# Nanobody variants against a Neisseria acetyltransferase

Target, an acetyltransferase from Neisseria: MHEVIHYPERRRFQIDINGLEAGYISYTEHNGSWDVDHTEVSPNFRNQGIARMLVDALTAYAEAHGIPLTASCDYAARFIG

Starting nanobody, numbered sequentially: EVQLVESGGGVVQPGGSLRLSCAASGFTFSTSVMYWYRQAAGIERELIASIAYNGDTDYVDSVKGRFTISRDNSENTMYLQMNSLRAEDTGLYYCAALAPSPDGLRFFLYWGQGTLVTVSS

Backbone model:
């Protein structure tokens, strides 16, 4: 089972596969808004849609909590605007 | 109990069309992100299309312009319209859902059982 976990204290959403860190997406906070600044996927888990799950979890969370988003990360900018 | 049930697979000639459906239950469909994956024999399962809760879609290059993902939140159903089918599109097609846990701190990826699409001349 794949799961994405939000670690608010580290400002990241992270996906673990079988207990191993497969990737994360991180953000910085600015006056109640988030800027998505990094997306990283372990080479061993490439081409499995990991980066997409990370950005989707972050955006779903932000929408549910009314958090405006920007993206300085190139990958995330494709989906955030 | 999350359930994702695919249907609509079958045998079709090259150039043909199929429409897949994924009926969902056990989670809040309207706020989920939905995916179609496919798995050809001897290959790892690959993401081919996604549709976010707001209707935004994305596709891998190999299906762009031929496949259309859509969702009907009133029916808790996602669809994949597949046109101009090719032999390389043959495989098991899975729907998947990214859904939050009750505490909002985790997101789980759930899988359907798959529906077989065979494109043969």
């Amino acid at each position: 089972m794949h799961e994405v976990i939000h670690y608010p204290e580290r400002r990241r959403f992270q996906i673990d596969i079988n207990g191993l860190e497969a990737g994360y997406i991180s953000y910085t906070e600015h006056n109640g808004s988030w800027d998505v600044d990094h997306t990283e996927v372990s080479p061993n888990f490439r081409n499995q849609g990991i980066a997409r799950m990370l950005v989707d979890a972050l955006t779903a969370y932000a929408e549910a909590h009314g958090i405006p988003l920007t993206a300085s990360c190139d990958y995330a900018a494709r989906f955030i605007g | 109990e999350v359930q994702l049930v695919e249907s609509g697979g079958g045998v079709v000639q090259p150039g043909g069309s199929l429409r897949l459906s994924c009926a969902a239950s056990g989670f809040t469909f309207s706020t989920s992100v939905m995916y179609w994956y496919r798995q050809a024999a001897g290959i790892e399962r690959e993401l081919i299309a996604s549709i976010a809760y707001n209707g935004d879609t994305d596709y891998v290059d190999s299906v762009k312009g031929r496949f259309t993902i859509s969702r009907d939140n009133s029916e808790n159903t996602m669809y994949l319209q597949m046109n101009s089918l090719r032999a390389e599109d043959t495989g098991l097609y899975y729907c998947a859902a990214l859904a939050p846990s009750p505490d909002g701190l985790r997101f789980f990826l759930y899988w359907g059982q798959g529906t077989l699409v065979t494109v043969s001349s």

All structures and effects on binding here are computed predictions, plausible but unmeasured.

## CDR3 and CDR2 against helices and a strand

Problem: Is Leu98→Glu in the binder's CDR3 a help, a hindrance or neither?

Solution: A large predicted hindrance. Leu98 rests against target helix residues Asp56 and Ala57, whereas the variant cannot be placed confidently. Repulsion from Asp56 is a plausible cause. The starting design remains the parent, meaning the best design so far.

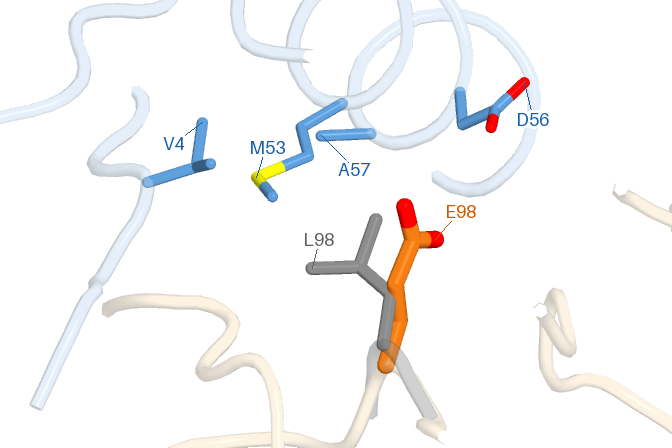
Leu98→Glu laid onto the parent's pose, with the old side chain gray, the new one orange, and target Val4, Met53, Asp56 and Ala57 blue. Only one of the repeated predictions is pictured each time, with dashes for its possible hydrogen bonds; the discussion ignores those that don't recur across predictions.

Problem: Is binding worse or better with Asp58→Glu in CDR2?

Solution: Neither; predicted binding is about unchanged. Both acids form salt bridges with target Arg52 and Arg78 and touch Phe79, so extra length apparently adds nothing. Asp58 stays.

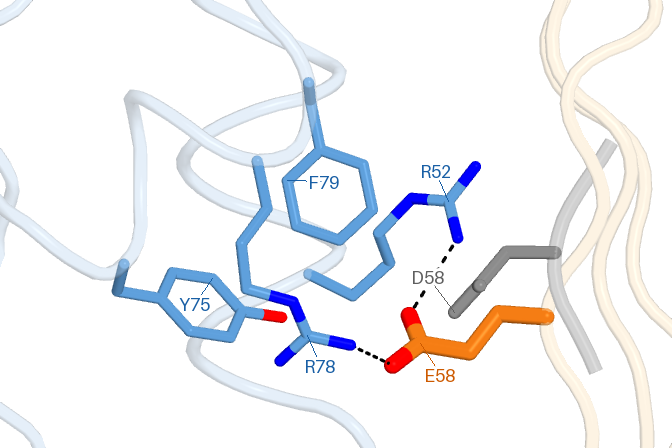
Asp58→Glu beside target Arg52, Arg78 and Phe79.

Problem: If we swap in Arg106→Trp in CDR3, does the binder hold on any differently?

Solution: Yes, its predicted hold weakens. Tryptophan lies against target strand residues Glu3 and Ile5 but forfeits arginine's salt bridge to Glu3. Binder Asp58 also loses its bridge to target Arg78. Arg106 stays.

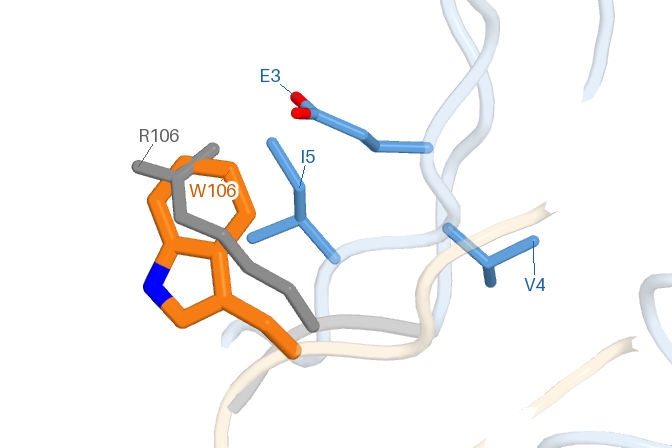
Arg106→Trp beside target Glu3, Val4 and Ile5.

Problem: What is the net effect of Gly104→Tyr in CDR3?

Solution: A large predicted gain. Glycine only grazes target Tyr61, while tyrosine covers Ala60, Tyr61 and Ala64. Burying this helical patch probably outweighs contacts lost elsewhere, including binder Asp58's bridge to target Arg78. This variant becomes the parent.

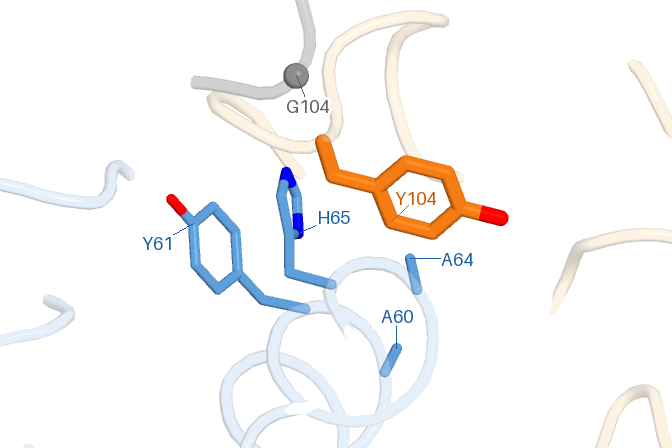
Gly104→Tyr beside target Ala60, Tyr61 and Ala64.

Problem: If the parent acquires Ala52→Gly in CDR2, which way does binding move?

Solution: Probably nowhere; the prediction stays flat. Neither residue makes lasting contact with the target, and the binder keeps Ala52.

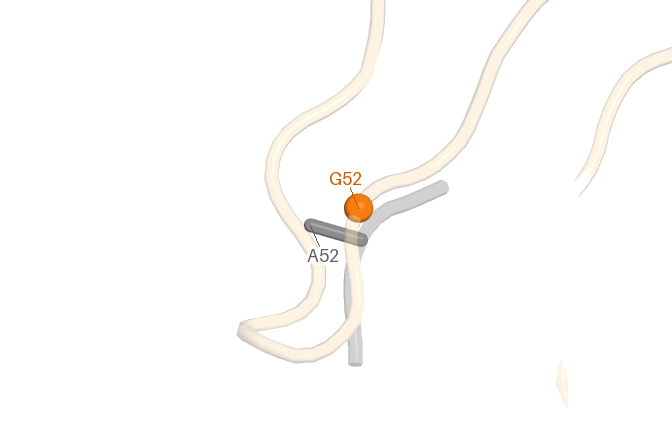
Ala52→Gly, with no target residue close enough to draw.

Problem: Could Tyr104→Arg give a tighter hold?

Solution: No, a much looser one is predicted. Arginine touches target Tyr61 and His65 but abandons Ala60 and Ala64, and binder Tyr53 also leaves target Ala60. A flexible, charged chain seems a poor cover for these nonpolar alanines. Tyr104 stays.

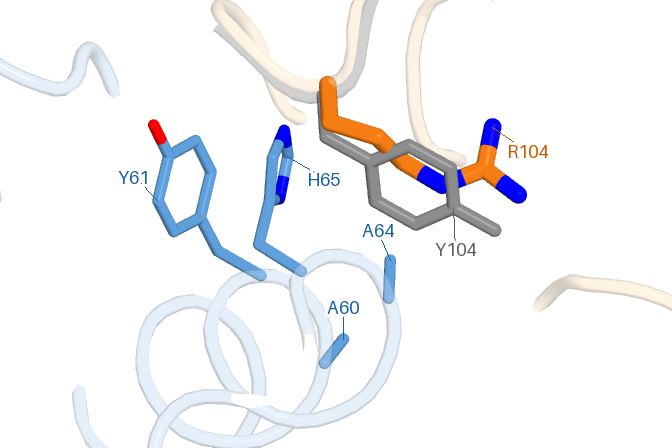
Tyr104→Arg beside target Ala60, Tyr61, Ala64 and His65.

Problem: What is the verdict on Tyr104→Phe: help, hindrance or neither?

Solution: A predicted hindrance. Phenylalanine meets the same target residues, Ala60, Tyr61 and Ala64. Tyrosine's hydroxyl therefore seems to matter, though the contacts do not show why. Tyr104 stays.

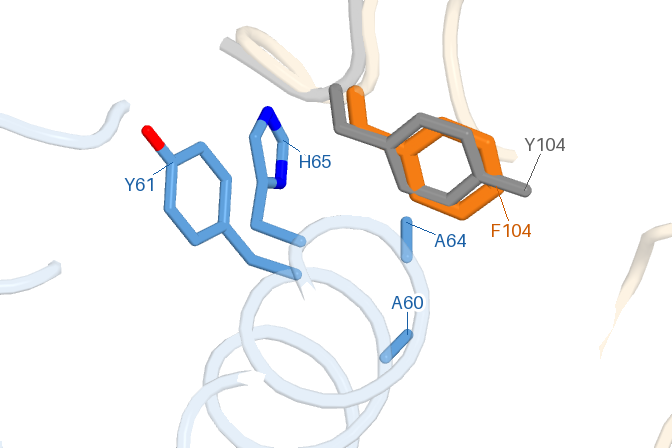
Tyr104→Phe beside target Ala60, Tyr61 and Ala64.

Problem: Is binding worse or better with Leu105→Ala in CDR3?

Solution: Better, as modelled. Both residues form a backbone hydrogen bond with target His6, which needs no large side chain. Binder Phe107 loses contact with target Phe13, and the contacts leave the gain unexplained. Ala105 joins Tyr104 in the parent.

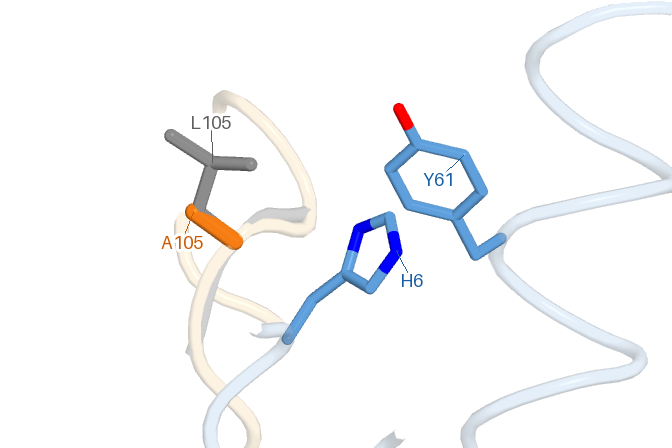
Leu105→Ala beside target His6 and Tyr61.

## CDR1 and the target's Asp56

Problem: With Tyr35→Trp swapped into CDR1, does the binder hold on differently?

Solution: Yes, its predicted hold is far weaker. Both rings touch target Met53, but tyrosine's hydrogen bond to Asp56 disappears. Binder Tyr37 and Leu98 also lose contact with target Met53 and Asp56 respectively, perhaps displaced by the larger ring. Tyr35 stays.

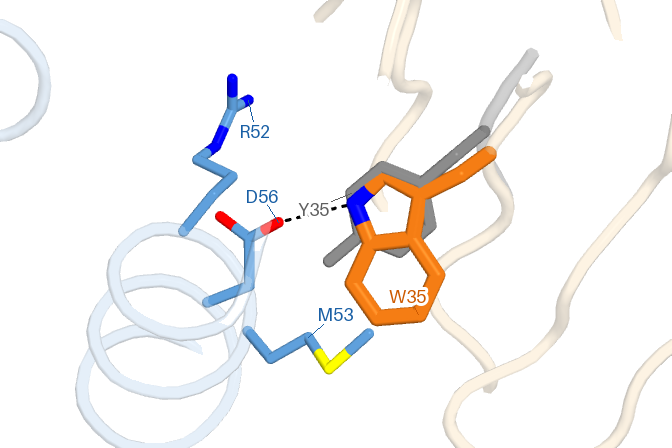
Tyr35→Trp beside target Arg52, Met53 and Asp56.

Problem: What is the net effect of Tyr35→Arg?

Solution: A large predicted loss. Arginine still touches target Met53, but hydrogen-bonds to the backbone of Gly49 instead of to Asp56, despite its complementary charge. Both replacements suggest that tyrosine's bond to this acid matters. The parent is unchanged.

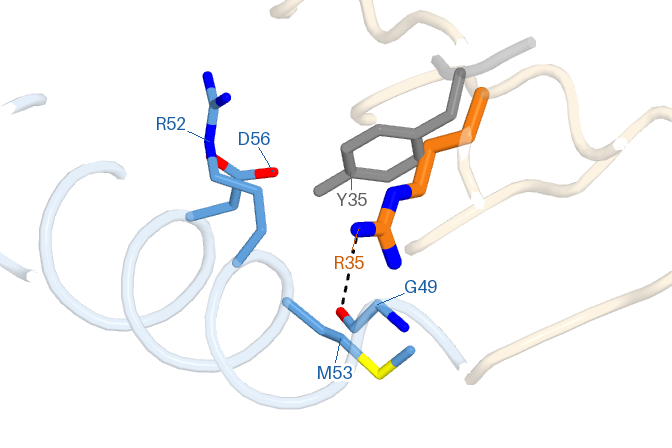
Tyr35→Arg beside target Gly49, Met53 and Asp56.

## The CDR3 strand and CDR2

Problem: Supposing the parent acquires Leu109→Gln in CDR3, where does binding go?

Solution: It is expected to stay flat. Glutamine preserves the backbone bond to target His2 and the packing against His2 and Met53. It adds a hydrogen bond to His2, perhaps offset by the cost of shedding water. Leu109 stays.

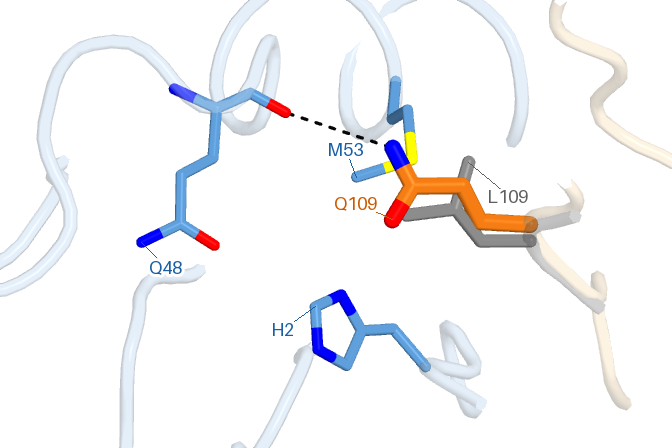
Leu109→Gln beside target His2, Gln48 and Met53.

Problem: Could Asp58→Ser tighten the hold?

Solution: No, the predicted hold stays similar. A hydrogen bond replaces the salt bridge to target Arg52, suggesting that charge is dispensable here. Asp58 stays.

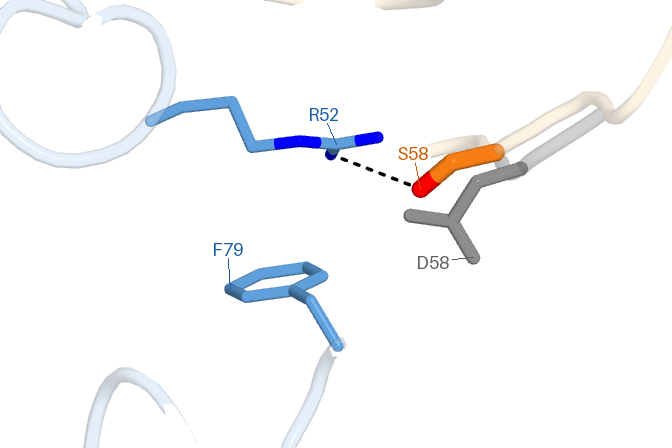
Asp58→Ser beside target Arg52 and Phe79.

Problem: Does Phe107→Arg in CDR3 help, hinder or do neither?

Solution: It greatly hinders predicted binding. The backbone bond to target Val4 and contact with Ala57 survive, but contact with Ala60 goes, and binder Leu98 parts from target Asp56 and Ala57. This largely nonpolar site probably accommodates a charge badly. Phe107 stays.

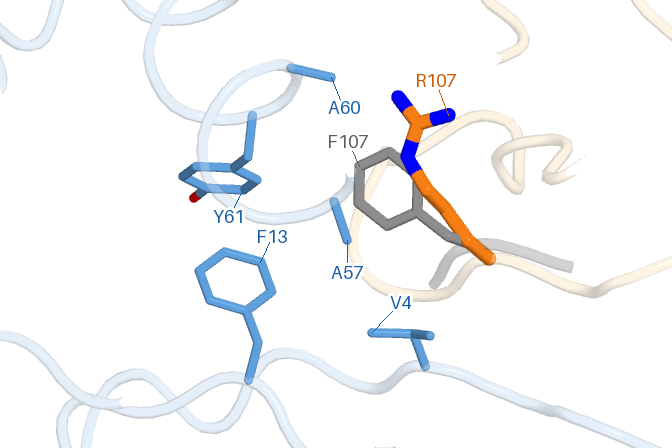
Phe107→Arg beside target Val4, Phe13, Ala57 and Ala60.

Problem: Is binding worse or better with Ala52→Gly on the current parent?

Solution: Neither; the prediction again hardly changes. Alanine and glycine both still lack a stable target contact, and the edit is dropped.

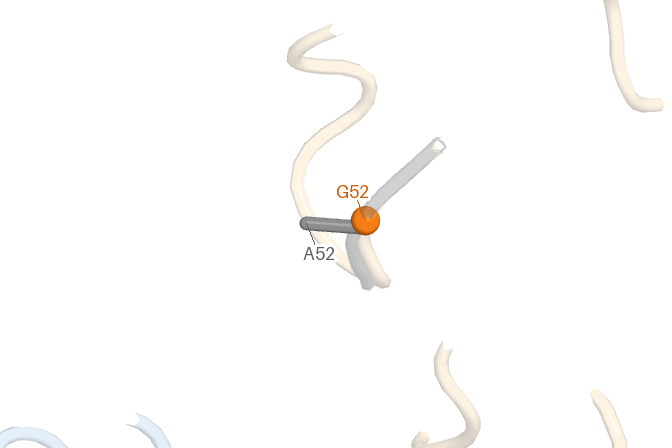
Ala52→Gly, with no target residue near enough to show.

Problem: If we swap in Arg106→His, does the hold change?

Solution: Not really, by prediction. Histidine keeps the contact with target Ile5 and replaces the Glu3 salt bridge with a hydrogen bond. Tryptophan makes neither bond, so some polar link to that glutamate may be what counts. Arg106 stays.

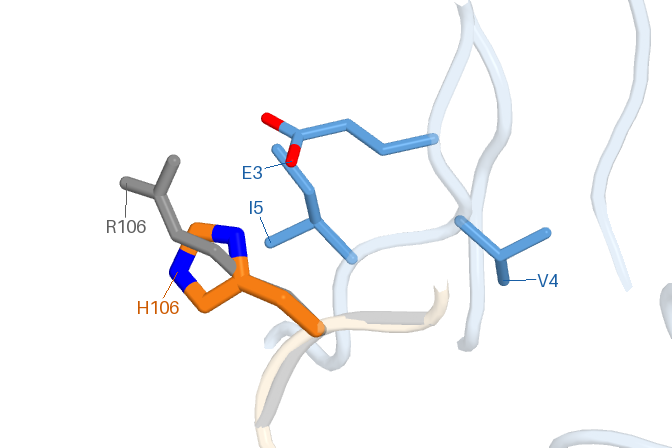
Arg106→His beside target Glu3, Val4 and Ile5.

Problem: What is the net effect of Phe107→Val?

Solution: A large predicted loss. Like arginine, valine keeps the backbone bond to target Val4 and touches Ala57 but misses Ala60. Being nonpolar is apparently insufficient without the ring's size and shape. Phe107 stays.

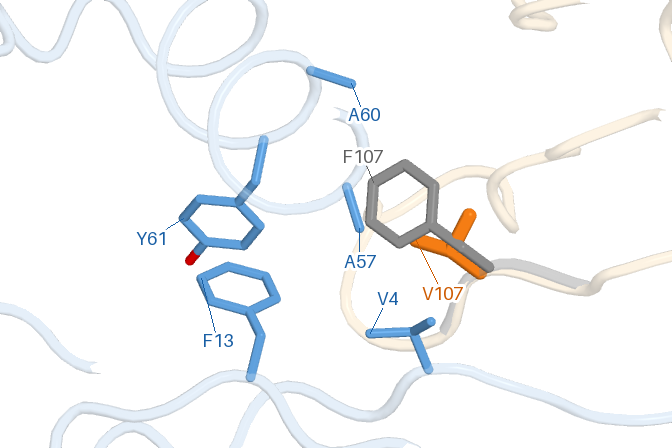
Phe107→Val beside target Val4, Phe13, Ala57 and Ala60.

## Around the target's Asp56 and Met53

Problem: If the parent acquires Val33→Ser in CDR1, which way does binding move?

Solution: Upward, by prediction. Both residues touch target Asp56, and a small polar group may suit that acid better. Elsewhere, binder Tyr53 gains packing and a hydrogen bond at target Thr59, and binder Asp58 reaches target Phe79, while binder Tyr37 and Leu98 lose some contacts. Ser33 is carried forward.

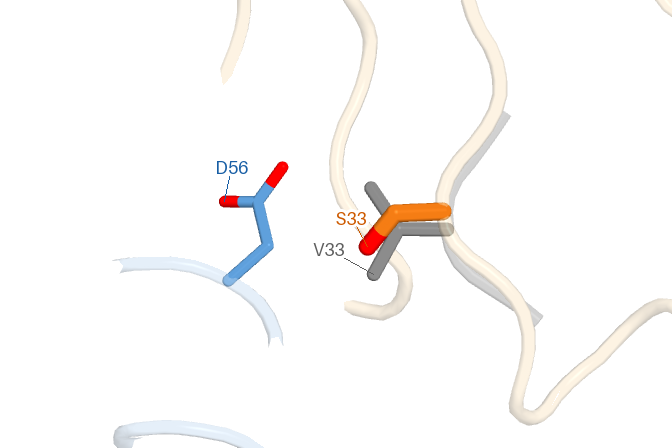
Val33→Ser beside target Asp56.

Problem: Could Leu109→Ile give a tighter hold?

Solution: No, the modelled hold stays similar. Isoleucine keeps leucine's contacts with target His2 and Met53 and adds Glu3, while binder Tyr37 and Leu98 regain their lost contacts. More contact need not improve predicted binding. Leu109 stays.

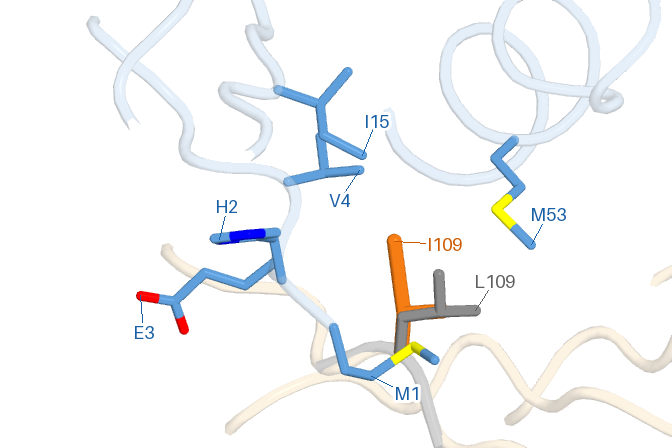
Leu109→Ile beside target His2, Glu3 and Met53.

## The whole interface

The best design carries Val33→Ser + Gly104→Tyr + Leu105→Ala and is predicted to bind far better than the start.

Its sequence: EVQLVESGGGVVQPGGSLRLSCAASGFTFSTSSMYWYRQAAGIERELIASIAYNGDTDYVDSVKGRFTISRDNSENTMYLQMNSLRAEDTGLYYCAALAPSPDYARFFLYWGQGTLVTVSS

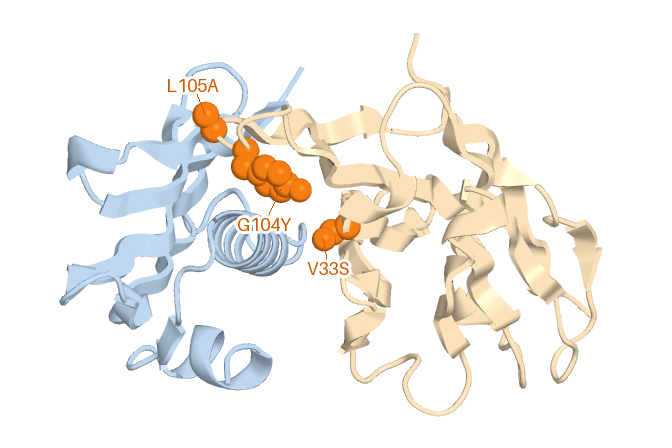
The final complex, with the target pale blue, the binder pale orange and side chains that differ from the start as orange spheres.

The predictions favor a CDR3 whose backbone at positions 105, 107 and 109 pairs with target His6, Val4 and His2, while aromatic side chains cover the nearby helix. Binder Phe107 lies against target Ala57 and Ala60, and binder Tyr104 against target Ala60, Tyr61 and Ala64. In CDR1, they favor Tyr35 hydrogen-bonded to target Asp56.

They also prefer small residues at two binder positions, serine at 33 and alanine at 105, and a polar partner for target Glu3 at 106. Binder positions 52, 58 and 109 tolerate the replacements tried.

For predicted binding, the edits to avoid are those that put an acid at binder position 98, replace the rings of Tyr35, Tyr104 or Phe107, or leave position 106 without a polar bond to the target.